Substitutions in a nanobody against mouse Fgd5

The target was mouse FYVE, RhoGEF and PH domain-containing protein 5 (Fgd5).

Target sequence: RALVIAQELLSSEKAYVQMLQHLSLDFHGAVLRALENVEQEGREPLAQEELRQGLRELPAICDLHQGILESLEQRLGDCGEGQPQVADIFLAREQEFEHHAAHILQFDRYLGLLAESCLLSPRLATTVREFEQSSQGGGQSMKHRMLRVVQRLFQYQVLLTDYLNNLCPDSAEYDNTQSALTLISKVTDRANES

Starting nanobody, numbered sequentially: QLQLVETGGGLVKPGGSLRLSCVVSGFTFSRYWMAWVRQAPGKELEWVSSISSGGSYTYYEDSVKGRFTISTDNAKNTLYLQMSSLKPEDTAVYYCAKESIWDRTLDEYFDHWGQGTQVTVSS

This is the structural model for those sequences.
Amino acid sequence: RALVIAQELLSSEKAYVQMLQHLSLDFHGAVLRALENVEQEGREPLAQEELRQGLRELPAICDLHQGILESLEQRLGDCGEGQPQVADIFLAREQEFEHHAAHILQFDRYLGLLAESCLLSPRLATTVREFEQSSQGGGQSMKHRMLRVVQRLFQYQVLLTDYLNNLCPDSAEYDNTQSALTLISKVTDRANES
Amino acid sequence: QLQLVETGGGLVKPGGSLRLSCVVSGFTFSRYWMAWVRQAPGKELEWVSSISSGGSYTYYEDSVKGRFTISTDNAKNTLYLQMSSLKPEDTAVYYCAKESIWDRTLDEYFDHWGQGTQVTVSS
Repeated sequence: RALVIAQELLSSEKAYVQMLQHLSLDFHGAVLRALENVEQEGREPLAQEELRQGLRELPAICDLHQGILESLEQRLGDCGEGQPQVADIFLAREQEFEHHAAHILQFDRYLGLLAESCLLSPRLATTVREFEQSSQGGGQSMKHRMLRVVQRLFQYQVLLTDYLNNLCPDSAEYDNTQSALTLISKVTDRANES
Repeated sequence: QLQLVETGGGLVKPGGSLRLSCVVSGFTFSRYWMAWVRQAPGKELEWVSSISSGGSYTYYEDSVKGRFTISTDNAKNTLYLQMSSLKPEDTAVYYCAKESIWDRTLDEYFDHWGQGTQVTVSS
């Protein structure tokens, strides 16, 4: 039963990385190129450098999750007899998770800066509108799309809780999974500080 | 098997209030993010609000922030949207939706929907 939940963690991580790659490569790159055009006109609101910095942190989040995915693939490909050990994958990345919590905490600010920059750049406004429309769901604003980063942390809590409930309580993997849940909960709480 | 049933819509004057309810069955309510989504006549679906699994965090589209409050009652498996300071532009069919983060495409953000409840804000 624990192996089935570990496989779900792997498969959902694959889907999440694909979503992050689309967001990071297609949208983020287009926005950064549009901001370069505003800068070339010699008009730069103070907020555009901050927005640029925030957008550059999206590739770091993608890299974190790509690393998690690769480790999950190796561990579950090597597992063989249904004895999964995956909790340390999260524990090894504690600093990376804590760094990314700061980015998530600033998410509303970055979206506000993006909206302000769209007022100054018709090209940027068109880029954002086209990306929002290309996603098929007309109710999926850029704010809602960016919340998927936060949603994944909550999904880890659900999956790791289910995983923990199917481990032997006196096993090392049980203890490691408890520690991983504590880490993820701390990151999630920090990302939602007001 | 999965059912989401919205109620509480109606006709209300500008500045008025309504409370929408969505009763959920067929899945563990507290394990998933839930959302309210609306569709005005002739318009695309618009995300209104989301609540995290467990109910601890809430998120709002900017146009409703400060006027709408999303909440849950896990004992009743019910999602709520308290709407106040209603405006004519809030006129729409409101849907309760279960969010999915595991879809393989970017256009499958919500995997289950209710049938909707009509909210009309008019003099």

All structures and changes in binding described here were computed, not measured.

1. The first mutant was W33->L + W102->Q. In the binder, W33 of CDR1 lay against target V150, Q151 and F154, and W102 of CDR3 against target S12 and L159. Computed binding went down, so the starting design remained the baseline. No reliable pose emerged, but losing two large rings plausibly left too little nonpolar surface against the target's helices.

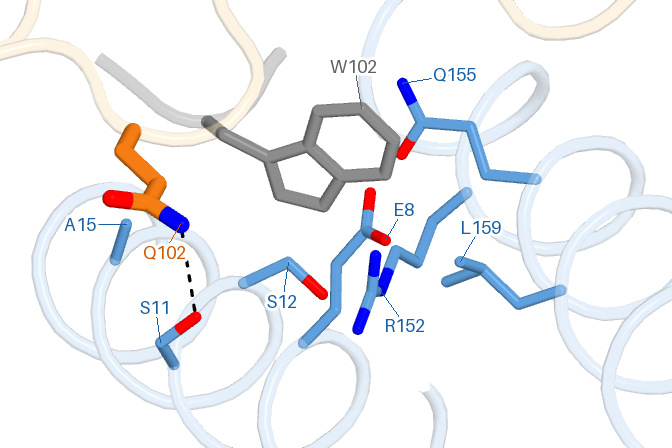
W102->Q near target S12 and L159, with the old side chain gray, the new one orange and target residues blue. Throughout, dashed lines are the polar contacts of just the one model drawn; only those that persist from model to model count as bonds in the text.

2. W33->Q + F110->V replaced the same CDR1 tryptophan and a CDR3 ring resting on target H144. The score was about level, and neither substitution was kept. Q33 hydrogen-bonded to target Q151, while V110 had no lasting contact. The binder shifted, and its R31 gained contacts with target E8, Q155 and L159, perhaps offsetting the lost packing.

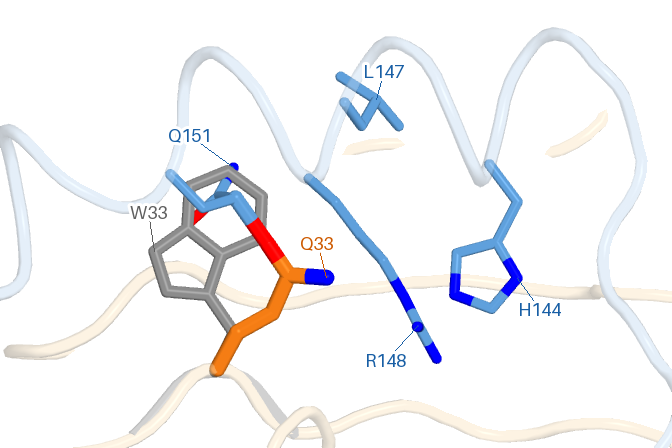
W33->Q near target L147 and Q151, with the old binder overlaid on the new pose.

3. K98->R + W102->F altered two CDR3 residues: K98 had no stable target contact, while W102 touched target S12 and L159. The calculation favored this mutant, which became the baseline. F102 retained only the L159 contact, and R98 found no partner. The smaller ring may have sufficed against leucine, though an indirect effect of R98 could not be excluded.

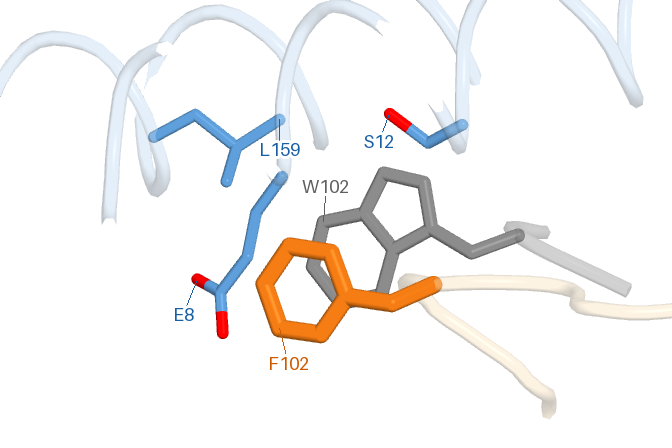
W102->F near target E8, S12 and L159, with the old binder overlaid on the new pose.

4. W33->F + F102->Y exchanged the rings lying on target Q151 and F154 and on target L159, respectively. The mutant was expected to be a weaker binder and was dropped. Both rings kept their partners, and Y102 also reached target E8, so the contacts did not explain the decline.

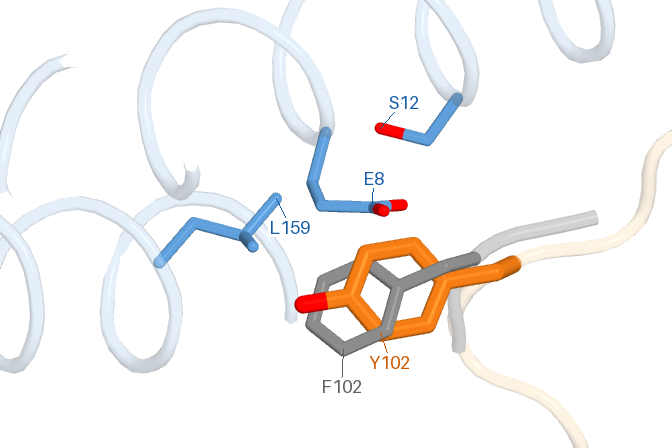
F102->Y beside target E8, S12 and L159.

5. In S53->Y + F102->Y, the CDR2 serine had grazed target F154, and the phenylalanine had covered target L159. The pair was slightly inferior by the score, and the baseline stood. Y102 again touched target E8 and L159, and binder Y57 gained a hydrogen bond to the target's N192 backbone. Y53 made no stable contact, apparently adding bulk without useful packing.

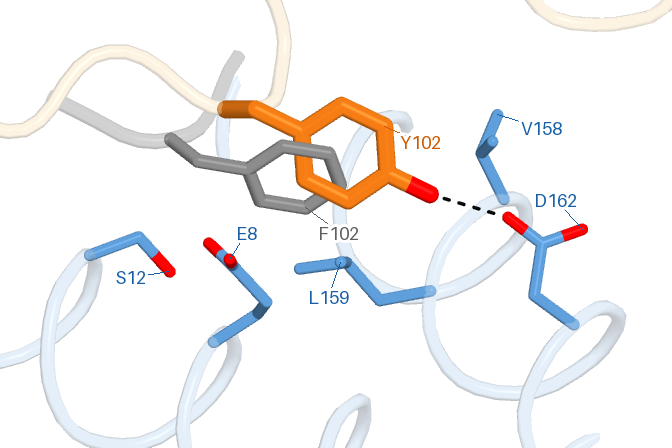
F102->Y among target E8, L159 and D162.

6. W33->F + F102->Y + L106->F repeated mutant 4 and also replaced a CDR3 leucine nestled against target Q18, M19 and H22. The combination was computed to be unfavorable and was discarded. F33 kept the tryptophan's partners, and Y102 hydrogen-bonded to target E8. F106 held target M19 but traded Q18 and H22 for R148. Since mutant 4 had also declined, F106 could not be singled out.

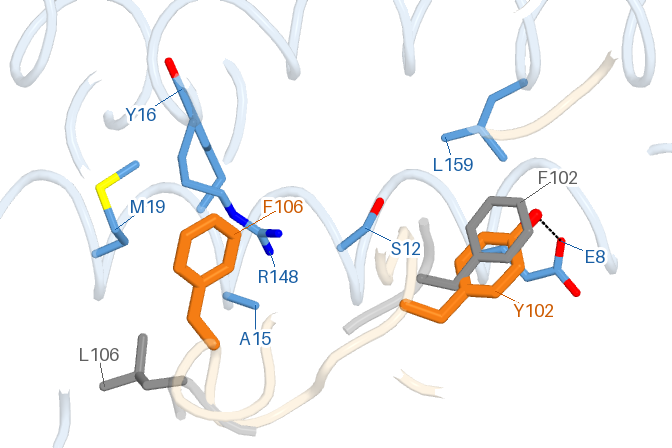
L106->F and F102->Y with target E8, M19, R148 and L159.

7. I101->F + F102->Y changed CDR3 neighbors that touched target Q155 and L159, respectively. Computed binding went up, and both entered the baseline. F101 spread across target Q155, V158 and L159, its backbone hydrogen-bonding to Q155, while Y102 moved onto target S12. Broader nonpolar coverage by F101 seemed a likely reason, given the earlier results with Y102, but the two may have worked together.

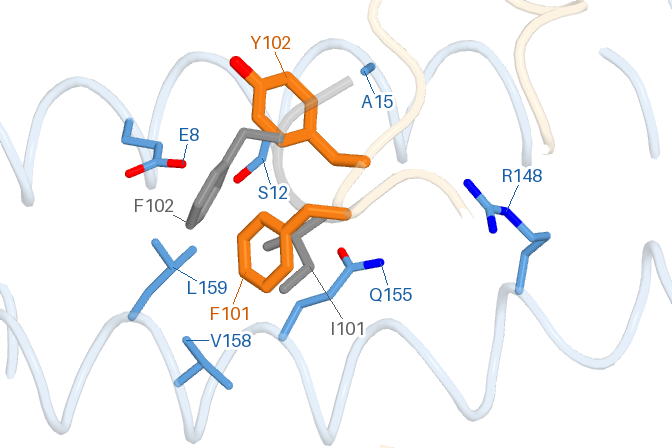
I101->F and F102->Y with target S12, Q155, V158 and L159.

8. Next came S53->P + Y57->H + L106->E + D107->Y. In CDR2, S53 skimmed target F154, and Y57 contacted target F154, D189 and N192. In CDR3, L106 touched target M19 and Q136, and D107 brushed target residues 135–138. Computed binding was essentially unchanged, and the baseline stayed. Y107 packed and hydrogen-bonded along that stretch, and H57 bonded to the target backbone at T188 and N192. Losses may have cancelled these gains: E106 lacked the M19 contact, and binder Y59 lost its bond to target N192.

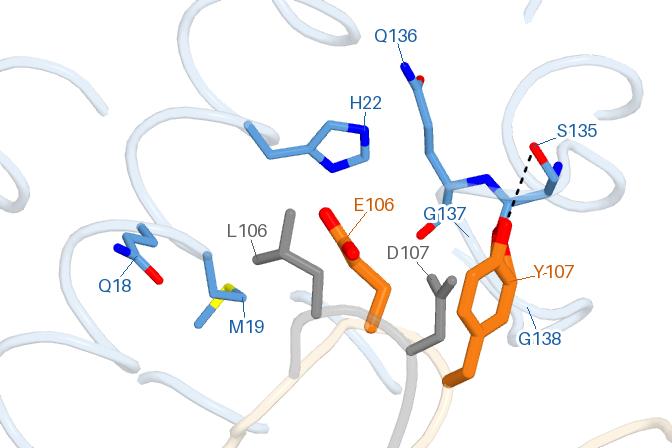
D107->Y and L106->E near target M19, S135 and Q136.

9. F101->I + R104->K replaced the ring spanning target Q155, V158 and L159, along with a CDR3 arginine that had no steady partner. The calculation disfavored the pair, which was set aside. I101 kept the backbone hydrogen bond but lost the packing, and K104 only grazed target S11 and A15. Reduced coverage of the nonpolar patch may have contributed.

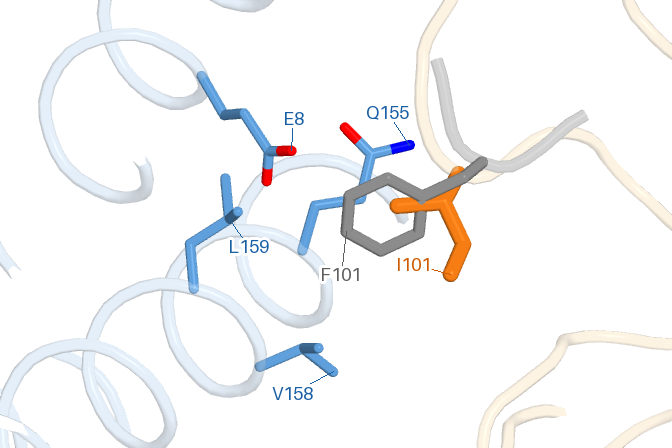
F101->I beside target Q155, V158 and L159.

10. F101->I + L106->F removed that same ring and the leucine touching target M19 and Q136. This mutant was inferior by the score and was not retained. I101 touched target Q155 and V158 but lacked the L159 contact and the backbone bond, while F106 touched only target M19. Thinner contact at either site could have been responsible.

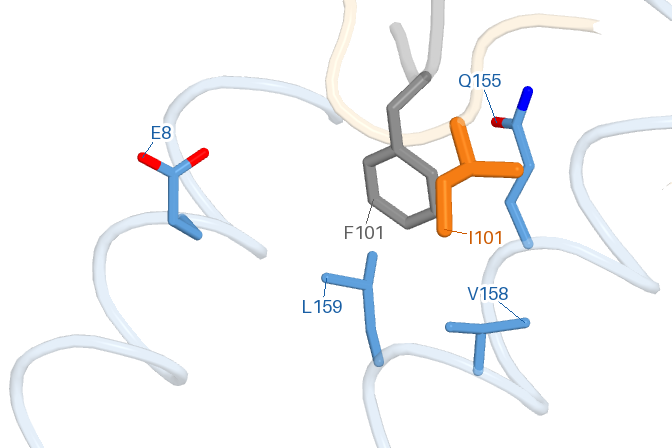
F101->I with target E8, Q155, V158 and L159.

11. F101->I + D107->P paired the same reversion with replacement of the aspartate skirting target residues 135–138. Computed binding fell sharply, leaving the baseline in place. I101 still reached all three of the ring's partners, though without the backbone bond, and P107 had no stable contact. The pose shifted, and binder E99 lost its hydrogen bond to target H144. Proline restricts the backbone and may have distorted CDR3, although it was not tested alone.

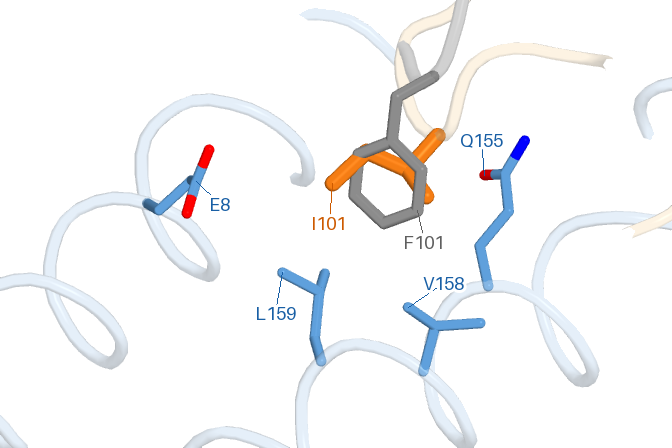
F101->I near target Q155, V158 and L159.

12. S53->P + F101->V + D103->M + T105->S + L106->E spanned CDR2 and CDR3. Beforehand, S53 grazed target F154, F101 covered target Q155, V158 and L159, and D103 formed a salt bridge with target R148. T105 had no steady partner, and L106 touched target M19 and Q136. The mutant was expected to be a stronger binder and became the baseline. P53 settled onto target F154, and V101 kept the ring's three partners while its backbone bonded to target S12. M103 exchanged the salt bridge for packing against target A15 and Y16, and S105 brushed A15. E106 lay along target Q18, M19 and H22, hydrogen-bonding to the histidine. Added nonpolar contact plausibly outweighed the lost charge pair, but no single substitution could be credited.

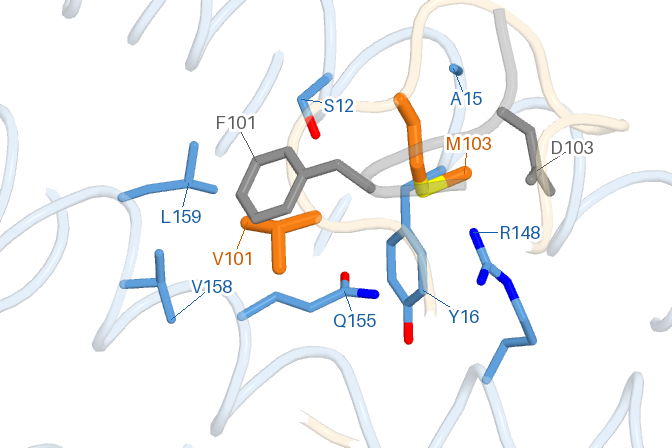
F101->V and D103->M with target A15, Y16, R148, Q155 and L159.

13. E108->D shortened a CDR3 residue whose backbone hydrogen-bonded to target R148. The substitution was computed to be neutral and was not adopted. The bond survived, as might be expected of a main-chain contact. Binder E106 lost target H22 but gained Q136, possibly an even trade.

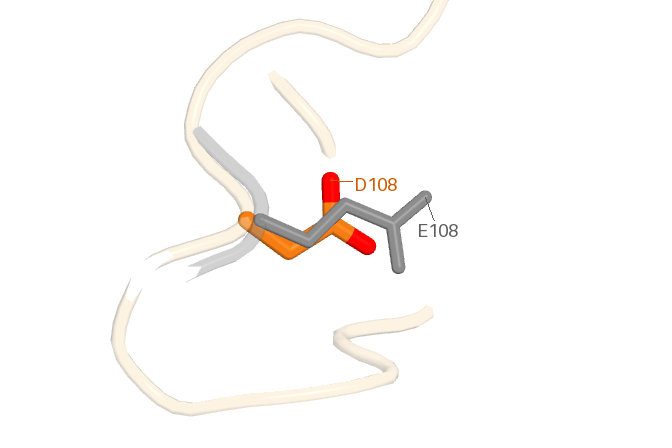
E108->D in the binder, with no target residue close enough to draw.

14. Y57->Q removed a CDR2 ring that lay against target I104, F154 and N192 and bonded to the target backbone at A191 and N192. The score hardly moved, and Y57 was retained. Q57 made just a hydrogen bond to N192, while binder R31 gained one to target T161. The ring's packing therefore appeared replaceable.

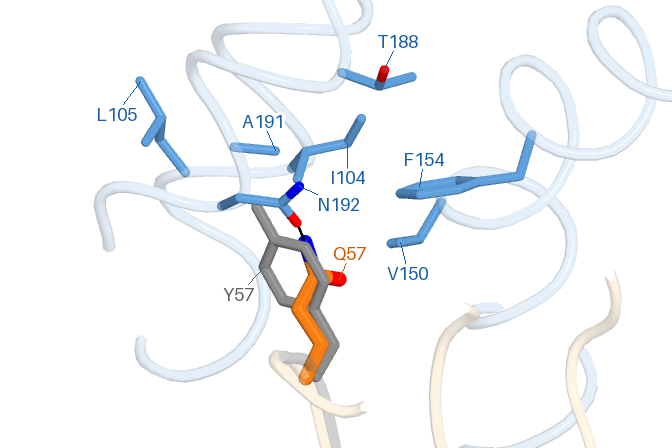
Y57->Q among target I104, F154, A191 and N192.

Mutant 12 was the best design overall, far superior to the start by the score, with a confidently predicted interface. It carried S53->P + K98->R + I101->V + W102->Y + D103->M + T105->S + L106->E.

Final sequence: QLQLVETGGGLVKPGGSLRLSCVVSGFTFSRYWMAWVRQAPGKELEWVSSISPGGSYTYYEDSVKGRFTISTDNAKNTLYLQMSSLKPEDTAVYYCARESVYMRSEDEYFDHWGQGTQVTVSS

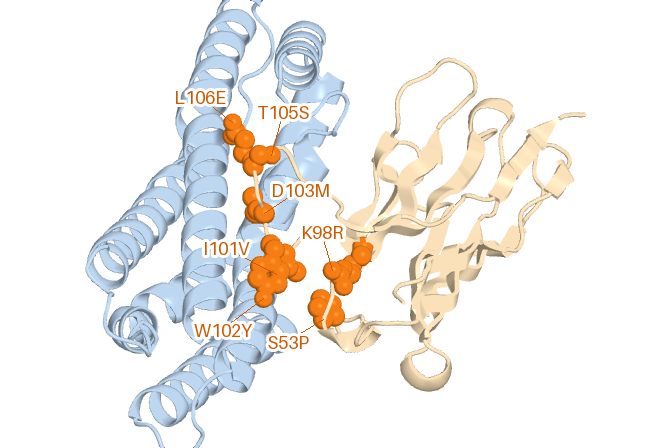
The final complex, with the target pale blue, the binder pale orange and side chains that differ from the start as orange spheres.

The predictions favored nonpolar coverage of the target's helices. Target Q155, V158 and L159 suited a hydrophobic residue at binder position 101, either phenylalanine or valine depending on its neighbors, beside an aromatic residue at 102. As a group, P53 on target F154, M103 on target A15 and Y16, and a hydrogen-bonding E106 at target H22 were also favored. W33 covered target Q151 and F154, while polar anchors joined binder D62 to target K143, E99 to target H144 and Q151, and R31 to target D162. Binder positions 57 and 108 tolerated glutamine and aspartate, respectively.

The changes to avoid, all disfavored only in combinations, were replacing both the 33 and 102 rings with nonaromatic residues, phenylalanine at 33 or 106, returning to isoleucine at 101 beside Y102, and above all that reversion with proline at 107.